Q: The target is a lipocalin family protein from Epilithonimonas sp.: MKKVLFFLFIVLVSVQCRKDDDKPATVTEPNLQGRWYVVSHSVIDDRTGTPELAETQYTDCEKKTYIEYLDTGKSVSVRYRETFSECILDSEGSSNYTWDKTANTIKHNYTNNSVFEYNIVKLTDKELVTKFYFLSDSGGVFHTVYELKTYKRN

The starting binder is a nanobody, numbered sequentially along its chain: QVQLQESGGGLVQAGDSLRLSCAASGRTFSINIMGWFRQAPGKEREFVAGIRLWSGSPHYADFVKGRFTISRDNVKNTVYLQMNSLKPEDTAVYYCAAQNRVPLPDGGRKNLYWGQGTQVTVSS

The two are predicted to dock like this:
């Protein structure tokens, strides 16, 4: 028997130190990246936790409206609206976004230097829920409200 | 963006007065609402007073009961809160808030900005 064959087994043992194809832990975390279609929209009085406006009912056309978070750090938003029984692209925009996984926030940075920050209430493989605070003056008293917006992906 | 800087807080006795200031800087051209909220330790942030900048129309929380007055200086992009007849229950961090409406290619949005806060302490 030749000692050369035993040498090849030693080389195979050293291959286990290459970790390029070694997959890390079994935990799957939902990823923000992808295309998210609108499902519902409500405005909630932050003082009471009750709706200030009735939840928005979207038409089938409006449900084609989406925001997409790209792995490039850009977001794309596209709004559809029904006009004269036609479903048309109503508007589109883009931003640079930052996802802070520790704070559970998404920042949208626009070229006009506007910045909008959304709280992530829920993120699963199929559902995204965001929260965004603003002031309402409904009833003549300024008060904090939040938009609660629900998205899905297929 | 909009930055808000509060000033004028401090330690005072019950019955004293204080005047808070909030100066807005940055992209101020579309700010239409400015106001004051407060937060005491262990309590939720609550509305105190607000003003529509273009009309000067003021709005007050019920607990104010004529003791506080909000006013504006649109040239300086500054709002003031005159606080009279201060009570120990007025002790809080007072936050300035401003809201603008920003035109965007995919539709306009409101954006709400907060100051860092100024402490008001009213001893009995």
């Amino acid at each position: 028997m030749k000692k050369v064959l035993f040498f090849l087994f030693i080389v195979l043992v050293s291959v286990q130190c290459r970790k390029d194809d070694d997959k890390p832990a079994t935990v799957t975390e939902p990823n923000l990246q992808g295309r998210w279609y609108v499902v519902s929209h409500s405005v909630i009085d932050d003082r009471t936790g009750t709706p200030e406006l009735a939840e928005t009912q979207y038409t089938d056309c409006e449900k084609k409206t989406y925001i997409e978070y790209l792995d490039t750090g850009k977001s794309v938003s596209v709004r559809y609206r029904e006009t004269f029984s036609e479903c048309i692209l109503d508007s589109e925009g883009s931003s640079n976004y930052t996802w802070d996984k520790t704070a559970n926030t998404i920042k949208h940075n626009y070229t006009n230097n506007s910045v909008f920050e959304y709280n992530i209430v829920k993120l699963t493989d199929k559902e995204l829920v965001t929260k965004f605070y603003f002031l309402s003056d409904s009833g003549g008293v300024f008060h904090t409200v939040y938009e609660l917006k629900t998205y899905k992906r297929n | 963006q909009v930055q808000l800087q509060e000033s004028g807080g401090g330690l005072v006795q019950a019955g004293d007065s204080l005047r808070l200031s909030c100066a807005a800087s940055g992209r101020t051209f579309s700010i239409n609402i400015m106001g004051w909220f407060r937060q005491a330790p262990g309590k939720e942030r609550e509305f105190v007073a607000g003003i529509r900048l273009w009309s000067g129309s003021p709005h007050y929380a019920d607990f104010v009961k004529g003791r506080f007055t909000i006013s504006r200086d649109n040239v300086k992009n500054t709002v003031y809160l005159q606080m009279n007849s201060l009570k120990p229950e007025d002790t809080a961090v007072y936050y300035c808030a401003a809201q603008n409406r920003v035109p965007l290619p995919d539709g306009g949005r409101k954006n709400l900005y907060w100051g860092q806060g100024t402490q008001v302490t009213v001893s009995s």

A: All structures and binding outcomes here are computed predictions, with no measurements behind them.

Q: What happens to predicted affinity when Ile51Arg is introduced into the binder?

A: It rises. In CDR2, the old isoleucine and the new arginine both only graze target Phe142, so the contacts don't explain the gain. This variant becomes the working design.

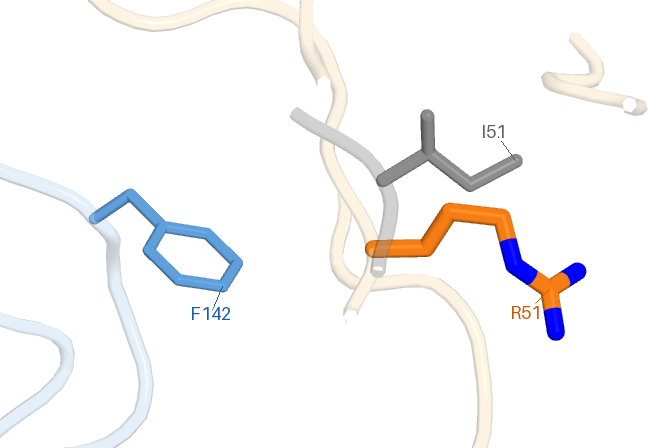
Ile51Arg beside target Phe142, with the old side chain gray, the new one orange and target residues blue. These views use one predicted model apiece and draw its polar contacts as dashes; the text follows the consensus of the predictions, so the two can differ.

Q: Does the Asp106His variant lose or gain predicted affinity relative to the working design?

A: Neither. In CDR3, aspartate hydrogen-bonds to target Ser77 and lies against Glu92 and Gly93. Histidine gives up Gly93 but adds hydrogen bonds to target Ser91 and, through its own backbone, Arg79, while also covering Val78. The broader contact brings no clear gain, and the working design is unchanged.

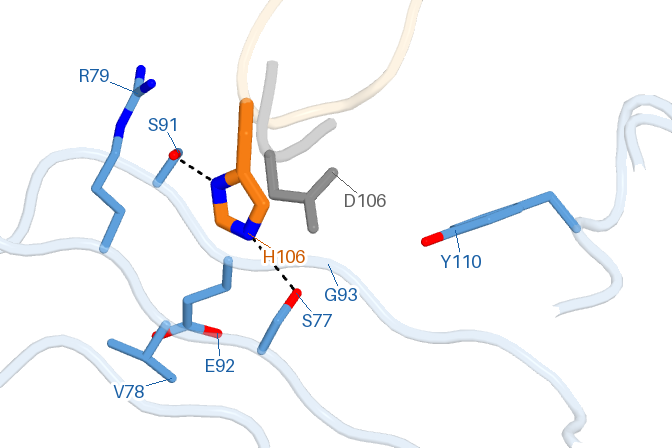
Asp106His with target Ser77, Arg79, Ser91 and Glu92.

Q: Consider Arg101Leu + Asp106His. Does it raise, lower or preserve predicted binding?

A: It raises it, and both are carried forward. His106 makes the same contacts as before, while CDR3 position 101 has no lasting target contact with either side chain. Since histidine alone was neutral, Leu101 seems to contribute, perhaps by influencing the loop's shape, and possibly only alongside His106.

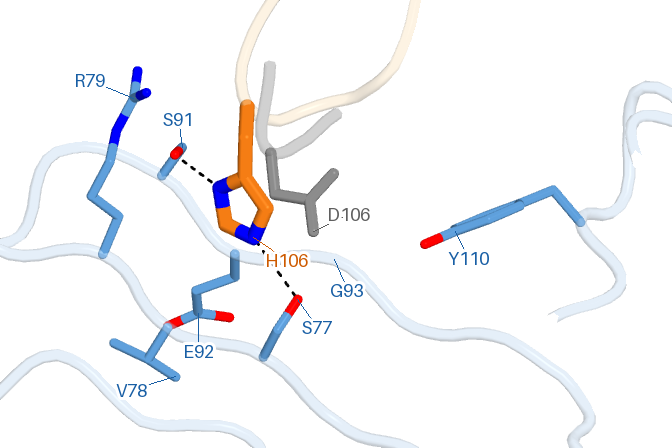
Asp106His with target Ser77, Val78, Arg79 and Ser91.

Q: Is Val102Ile + His106Asp a predicted improvement over the working design?

A: No, it's a step backward. Isoleucine rests on target Phe116 just as valine does, but aspartate forfeits the contacts with target Val78, Arg79 and Ser91. That loss, or a negative charge beside target Glu92, could matter, though the bulkier residue at 102 may share the blame.

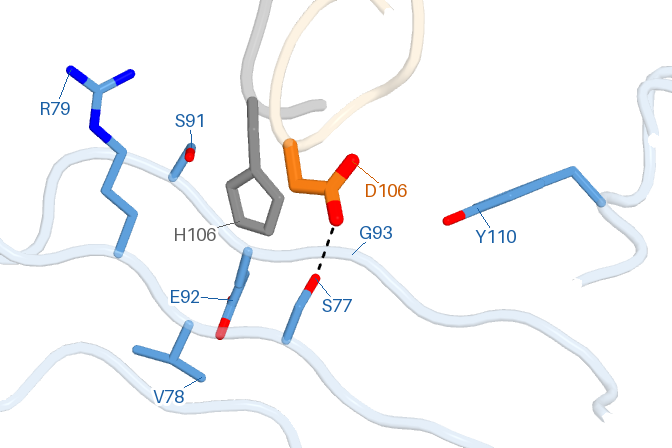
His106Asp with target Ser77, Arg79, Ser91 and Glu92.

Q: With Val102Leu + Asn111Gly, would the binder be expected to hold the target more firmly?

A: No, far less firmly, and no reliable pose emerges. In the working design, both CDR3 residues lean on target Phe116, and Asn111 also hydrogen-bonds to the backbone of target Val115. Glycine removes one side chain and leucine reshapes the other, so either could spoil the fit.

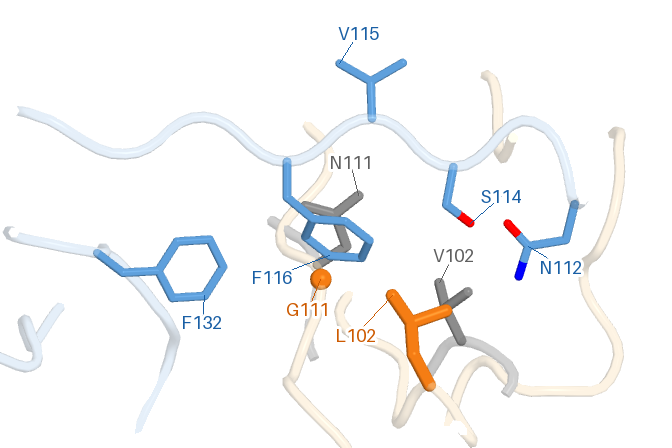
Val102Leu + Asn111Gly near target Val115 and Phe116.

Q: Is predicted binding lower or higher after Pro105Ala?

A: Much lower, with no dependable placement of the binder. Pro105 in CDR3 sits against target Gly93. So large a loss from so modest a contact suggests that the proline ring also holds the loop in its binding shape.

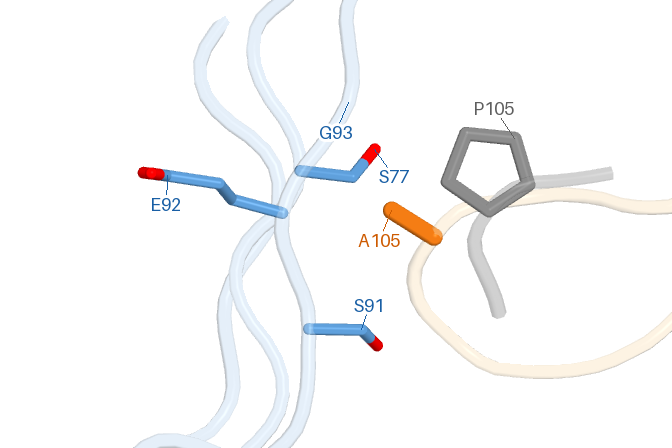
Pro105Ala near target Glu92 and Gly93.

Q: What does Pro105Trp + Leu112Lys do to predicted affinity?

A: It falls sharply, and the complex is uncertain. Tryptophan replaces the compact proline over target Gly93, and lysine puts a charge where CDR3's Leu112 meets the hydrophobic target residues Phe134 and Leu135. Either could be enough.

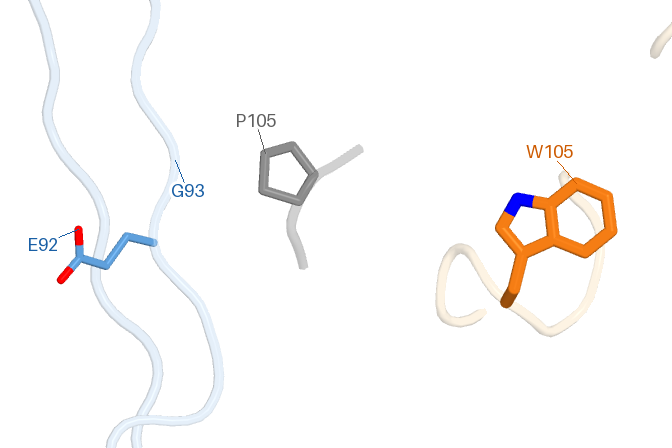
Pro105Trp laid onto the working design's pose, near target Glu92 and Gly93.

Q: Does Arg51Gln + Gln99His gain or lose affinity in the predictions?

A: It loses a great deal, leaving no trustworthy pose. Gln99 in CDR3 touches target Leu135 and hydrogen-bonds to its backbone, a geometry that histidine may not match. The variant also removes the helpful Arg51, so the cause can't be separated.

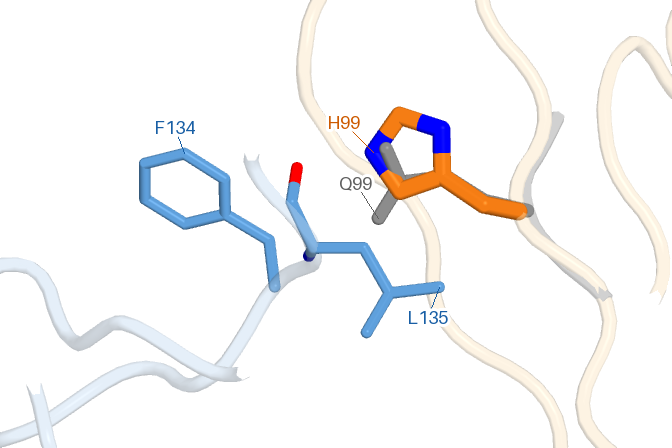
Gln99His laid onto the working design's pose, beside target Phe134 and Leu135.

Q: Take Ile33Val + Arg109Gly. Is modelled binding raised, lowered or preserved?

A: Greatly lowered. Valine keeps the CDR1 contact with target Phe142. In CDR3, however, Arg109 lies on target Phe116 and Phe132, hydrogen-bonds to Tyr118 and forms a salt bridge with Glu147, whereas glycine only brushes Phe116 and Tyr118. The binder shifts, and its Arg27 and Pro103 lose hydrogen bonds to target Asn112. The missing arginine is the likelier cause, though it isn't tested alone.

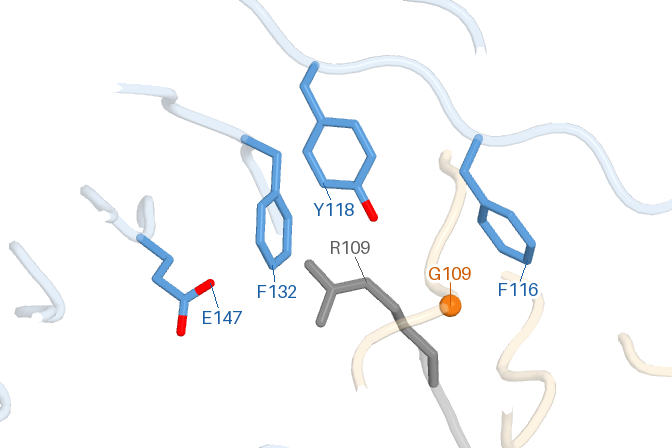
Arg109Gly with target Phe116, Tyr118, Phe132 and Glu147.

Q: Is Lys110Phe expected to improve on the working design?

A: No, it's a long step backward. Both side chains at this CDR3 position contact target Phe134, and the only contact lost is between framework Phe37 and target Thr144. That hardly explains the size of the drop, but an aromatic neighbor evidently doesn't guarantee that a ring will suit.

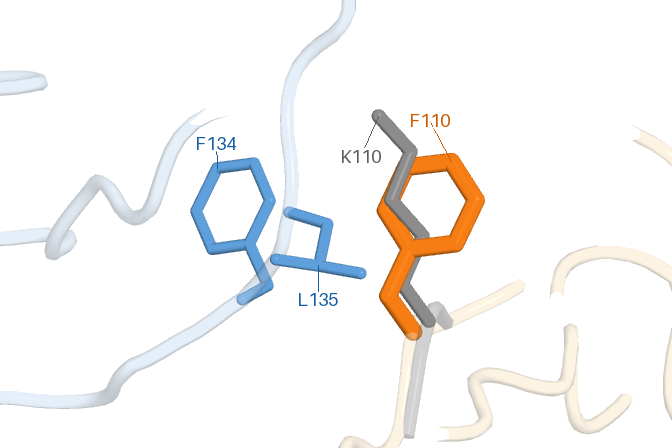
Lys110Phe beside target Phe134 and Leu135.

Q: Would Leu104Asp + Asn111Thr give a firmer predicted hold?

A: No, a much weaker one, without a credible pose. Leu104 in CDR3 nestles against target Tyr110 and Phe116, where a carboxylate would probably be costly to bury. Threonine may also disturb the contact with target Val115, so neither substitution can be singled out.

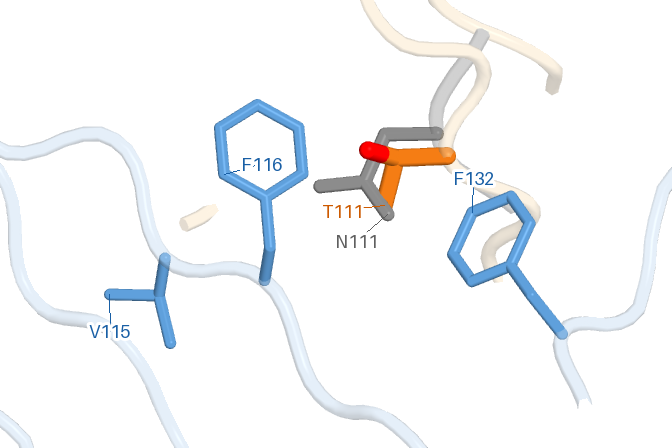
Asn111Thr near target Val115, Phe116 and Phe132.

Q: Is computed binding lower or higher after Pro103Arg?

A: Essentially the same. This CDR3 position hydrogen-bonds to target Asn112 through its backbone, which arginine does too, probably explaining the tolerance. Binder Phe37 again loses target Thr144, here without evident cost. The working design keeps proline.

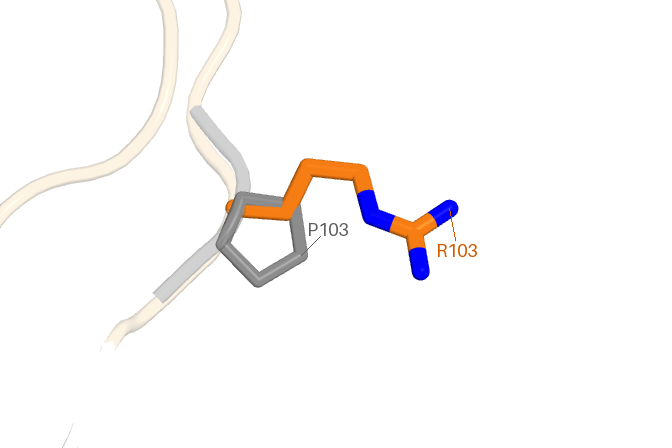
Pro103Arg, with no target residue close enough to be drawn.

Q: What happens to predicted affinity with Asn32Asp?

A: It rises, and Asp32 joins the working design. Neither side chain at this CDR1 position stays in touch with the target. Binder Arg109 newly packs against target Tyr118, but any effect is indirect and the contacts leave the reason unclear.

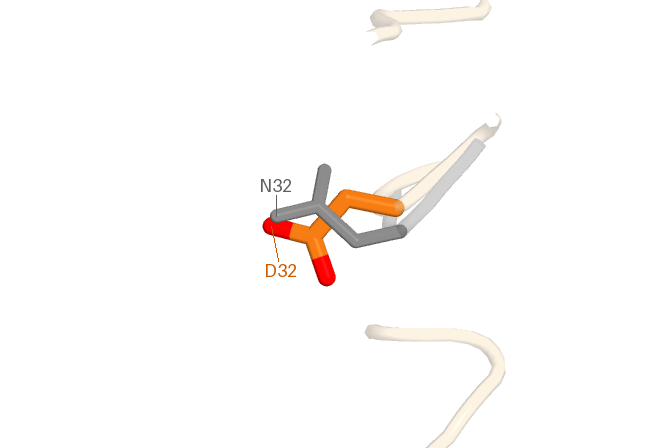
Asn32Asp, with no target residue near enough to be shown.

Q: Does Pro105Ser + Leu112Gln lose or gain predicted affinity?

A: It loses heavily, and the binder finds no convincing position. Leu112 in the working design lies along target Tyr133, Phe134 and Leu135, a patch that polar glutamine probably suits less well. Losing Pro105 could also account for the whole drop.

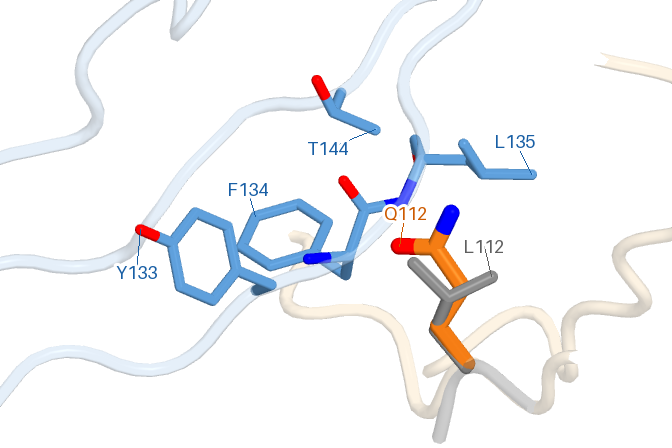
Leu112Gln laid onto the working design's pose, near target Tyr133, Phe134 and Leu135.

Q: Consider Gly50Arg + Arg52Val. How does predicted binding respond?

A: It drops steeply, with no reliable complex. Both sit in CDR2. Gly50 just reaches target Phe142, where arginine might crowd the interface, and valine cannot replace the salt bridge from Arg52 to target Asp137. Their shares of the loss are unknown.

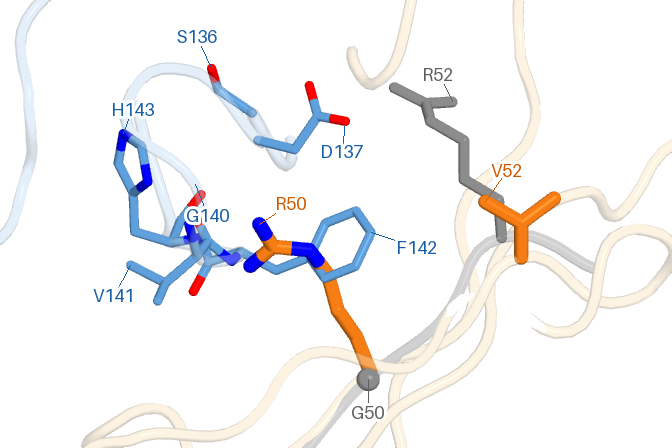
Gly50Arg + Arg52Val laid onto the working design's pose, near target Asp137 and Phe142.

Q: Is Gly108Ile + Asn111Leu a predicted improvement?

A: Yes, and both enter the working design. Leu111 trades the hydrogen bond to target Val115 for packing against Val115 and keeps Phe116, plausibly a good match for these nonpolar neighbors. Position 108 in CDR3 has no persistent target contact either way, though isoleucine might stiffen the loop, so the credit can't be divided. The gain comes despite binder Arg109 packing less on target Tyr118 and Phe132.

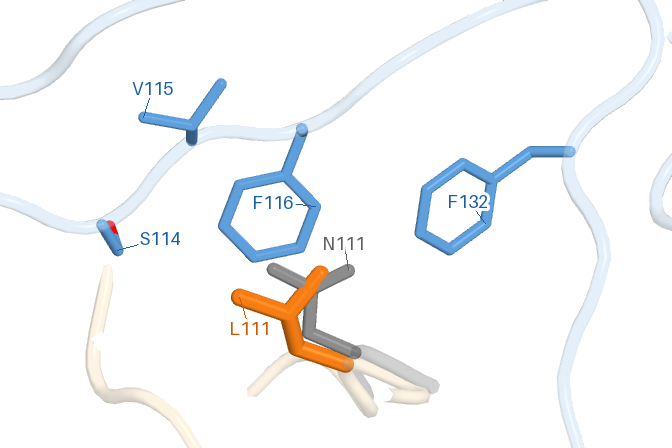
Asn111Leu with target Val115, Phe116 and Phe132.

Q: With Gly50Asp + Pro105Trp, would the modelled binder hold on more firmly?

A: No, far less firmly, and its placement is uncertain. Aspartate brings a charge close to target Phe142, while tryptophan displaces proline from target Gly93. Since replacing that proline can be so damaging alone, this says little about position 50.

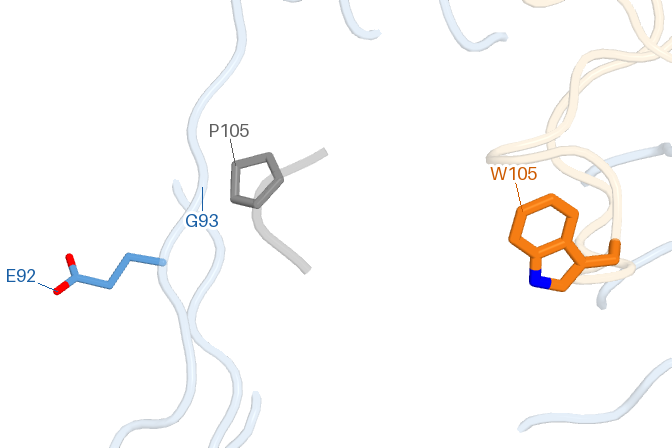
Pro105Trp laid onto the working design's pose, beside target Glu92 and Gly93.

Q: Is predicted binding lower or higher after Pro105Ile?

A: Much lower. Isoleucine contacts target Glu92 instead of Gly93. Binder His106 loses target Val78, and binder Arg109 loses its salt bridge to target Glu147. These knock-on changes fit the idea that proline organizes the loop in a way hydrophobic bulk cannot.

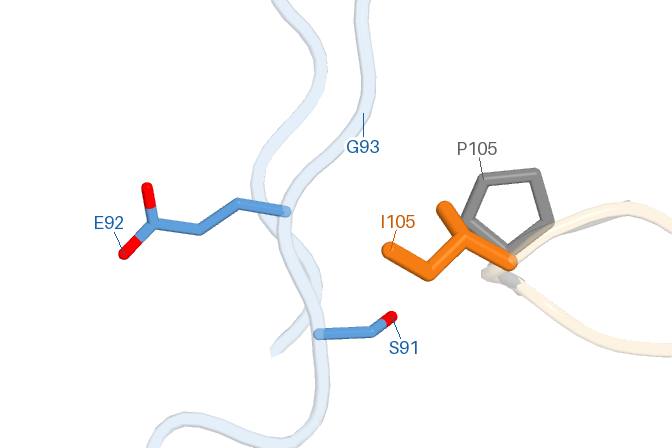
Pro105Ile with target Ser91, Glu92 and Gly93.

Q: Which design comes out best overall?

A: The one carrying Asn32Asp + Ile51Arg + Arg101Leu + Asp106His + Gly108Ile + Asn111Leu. It is predicted to bind far better than the start, with a confidently modelled interface.

Its sequence is: QVQLQESGGGLVQAGDSLRLSCAASGRTFSIDIMGWFRQAPGKEREFVAGRRLWSGSPHYADFVKGRFTISRDNVKNTVYLQMNSLKPEDTAVYYCAAQNLVPLPHGIRKLLYWGQGTQVTVSS

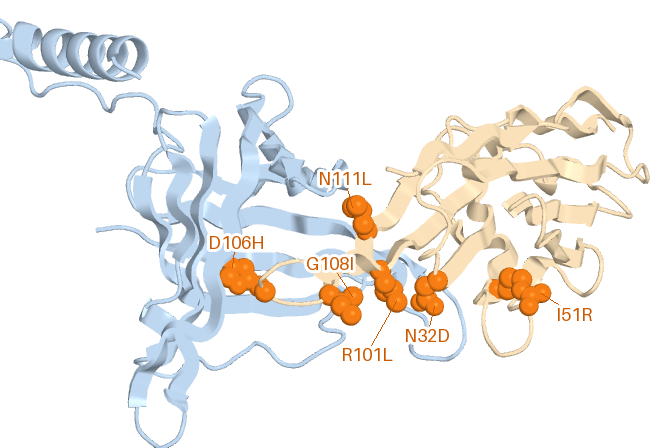
The final complex, with the target pale blue, the binder pale orange and side chains that differ from the start as orange spheres.

Q: What does this target want from a binder?

A: The predictions favor a well-shaped CDR3 spread over the target's strands. Nonpolar binder residues Val102, Leu104 and Leu111 gather around target Phe116, and Leu112 covers target Phe134 and Leu135. Binder Ile33, Phe47 and His59 meet target Phe142 on a neighboring loop.

Polar contacts frame this packing. Binder Arg109 pairs with target Glu147, Arg52 with target Asp137, and His106 with target Ser77 and Ser91, while binder Gln99 bonds to the backbone of target Leu135. The best designs keep these, although most are tested only in combination or not at all.

The clearest preferences are for proline at binder position 105 and lysine over phenylalanine at 110. Position 103 tolerates arginine, and Asp32, Arg51 and probably Leu101 help despite little or no direct contact. On the weaker evidence of paired substitutions, the predictions also favor avoiding charged or polar residues at 104 and 112, larger ones at 50 and 102, and the loss of arginine at 52 or 109.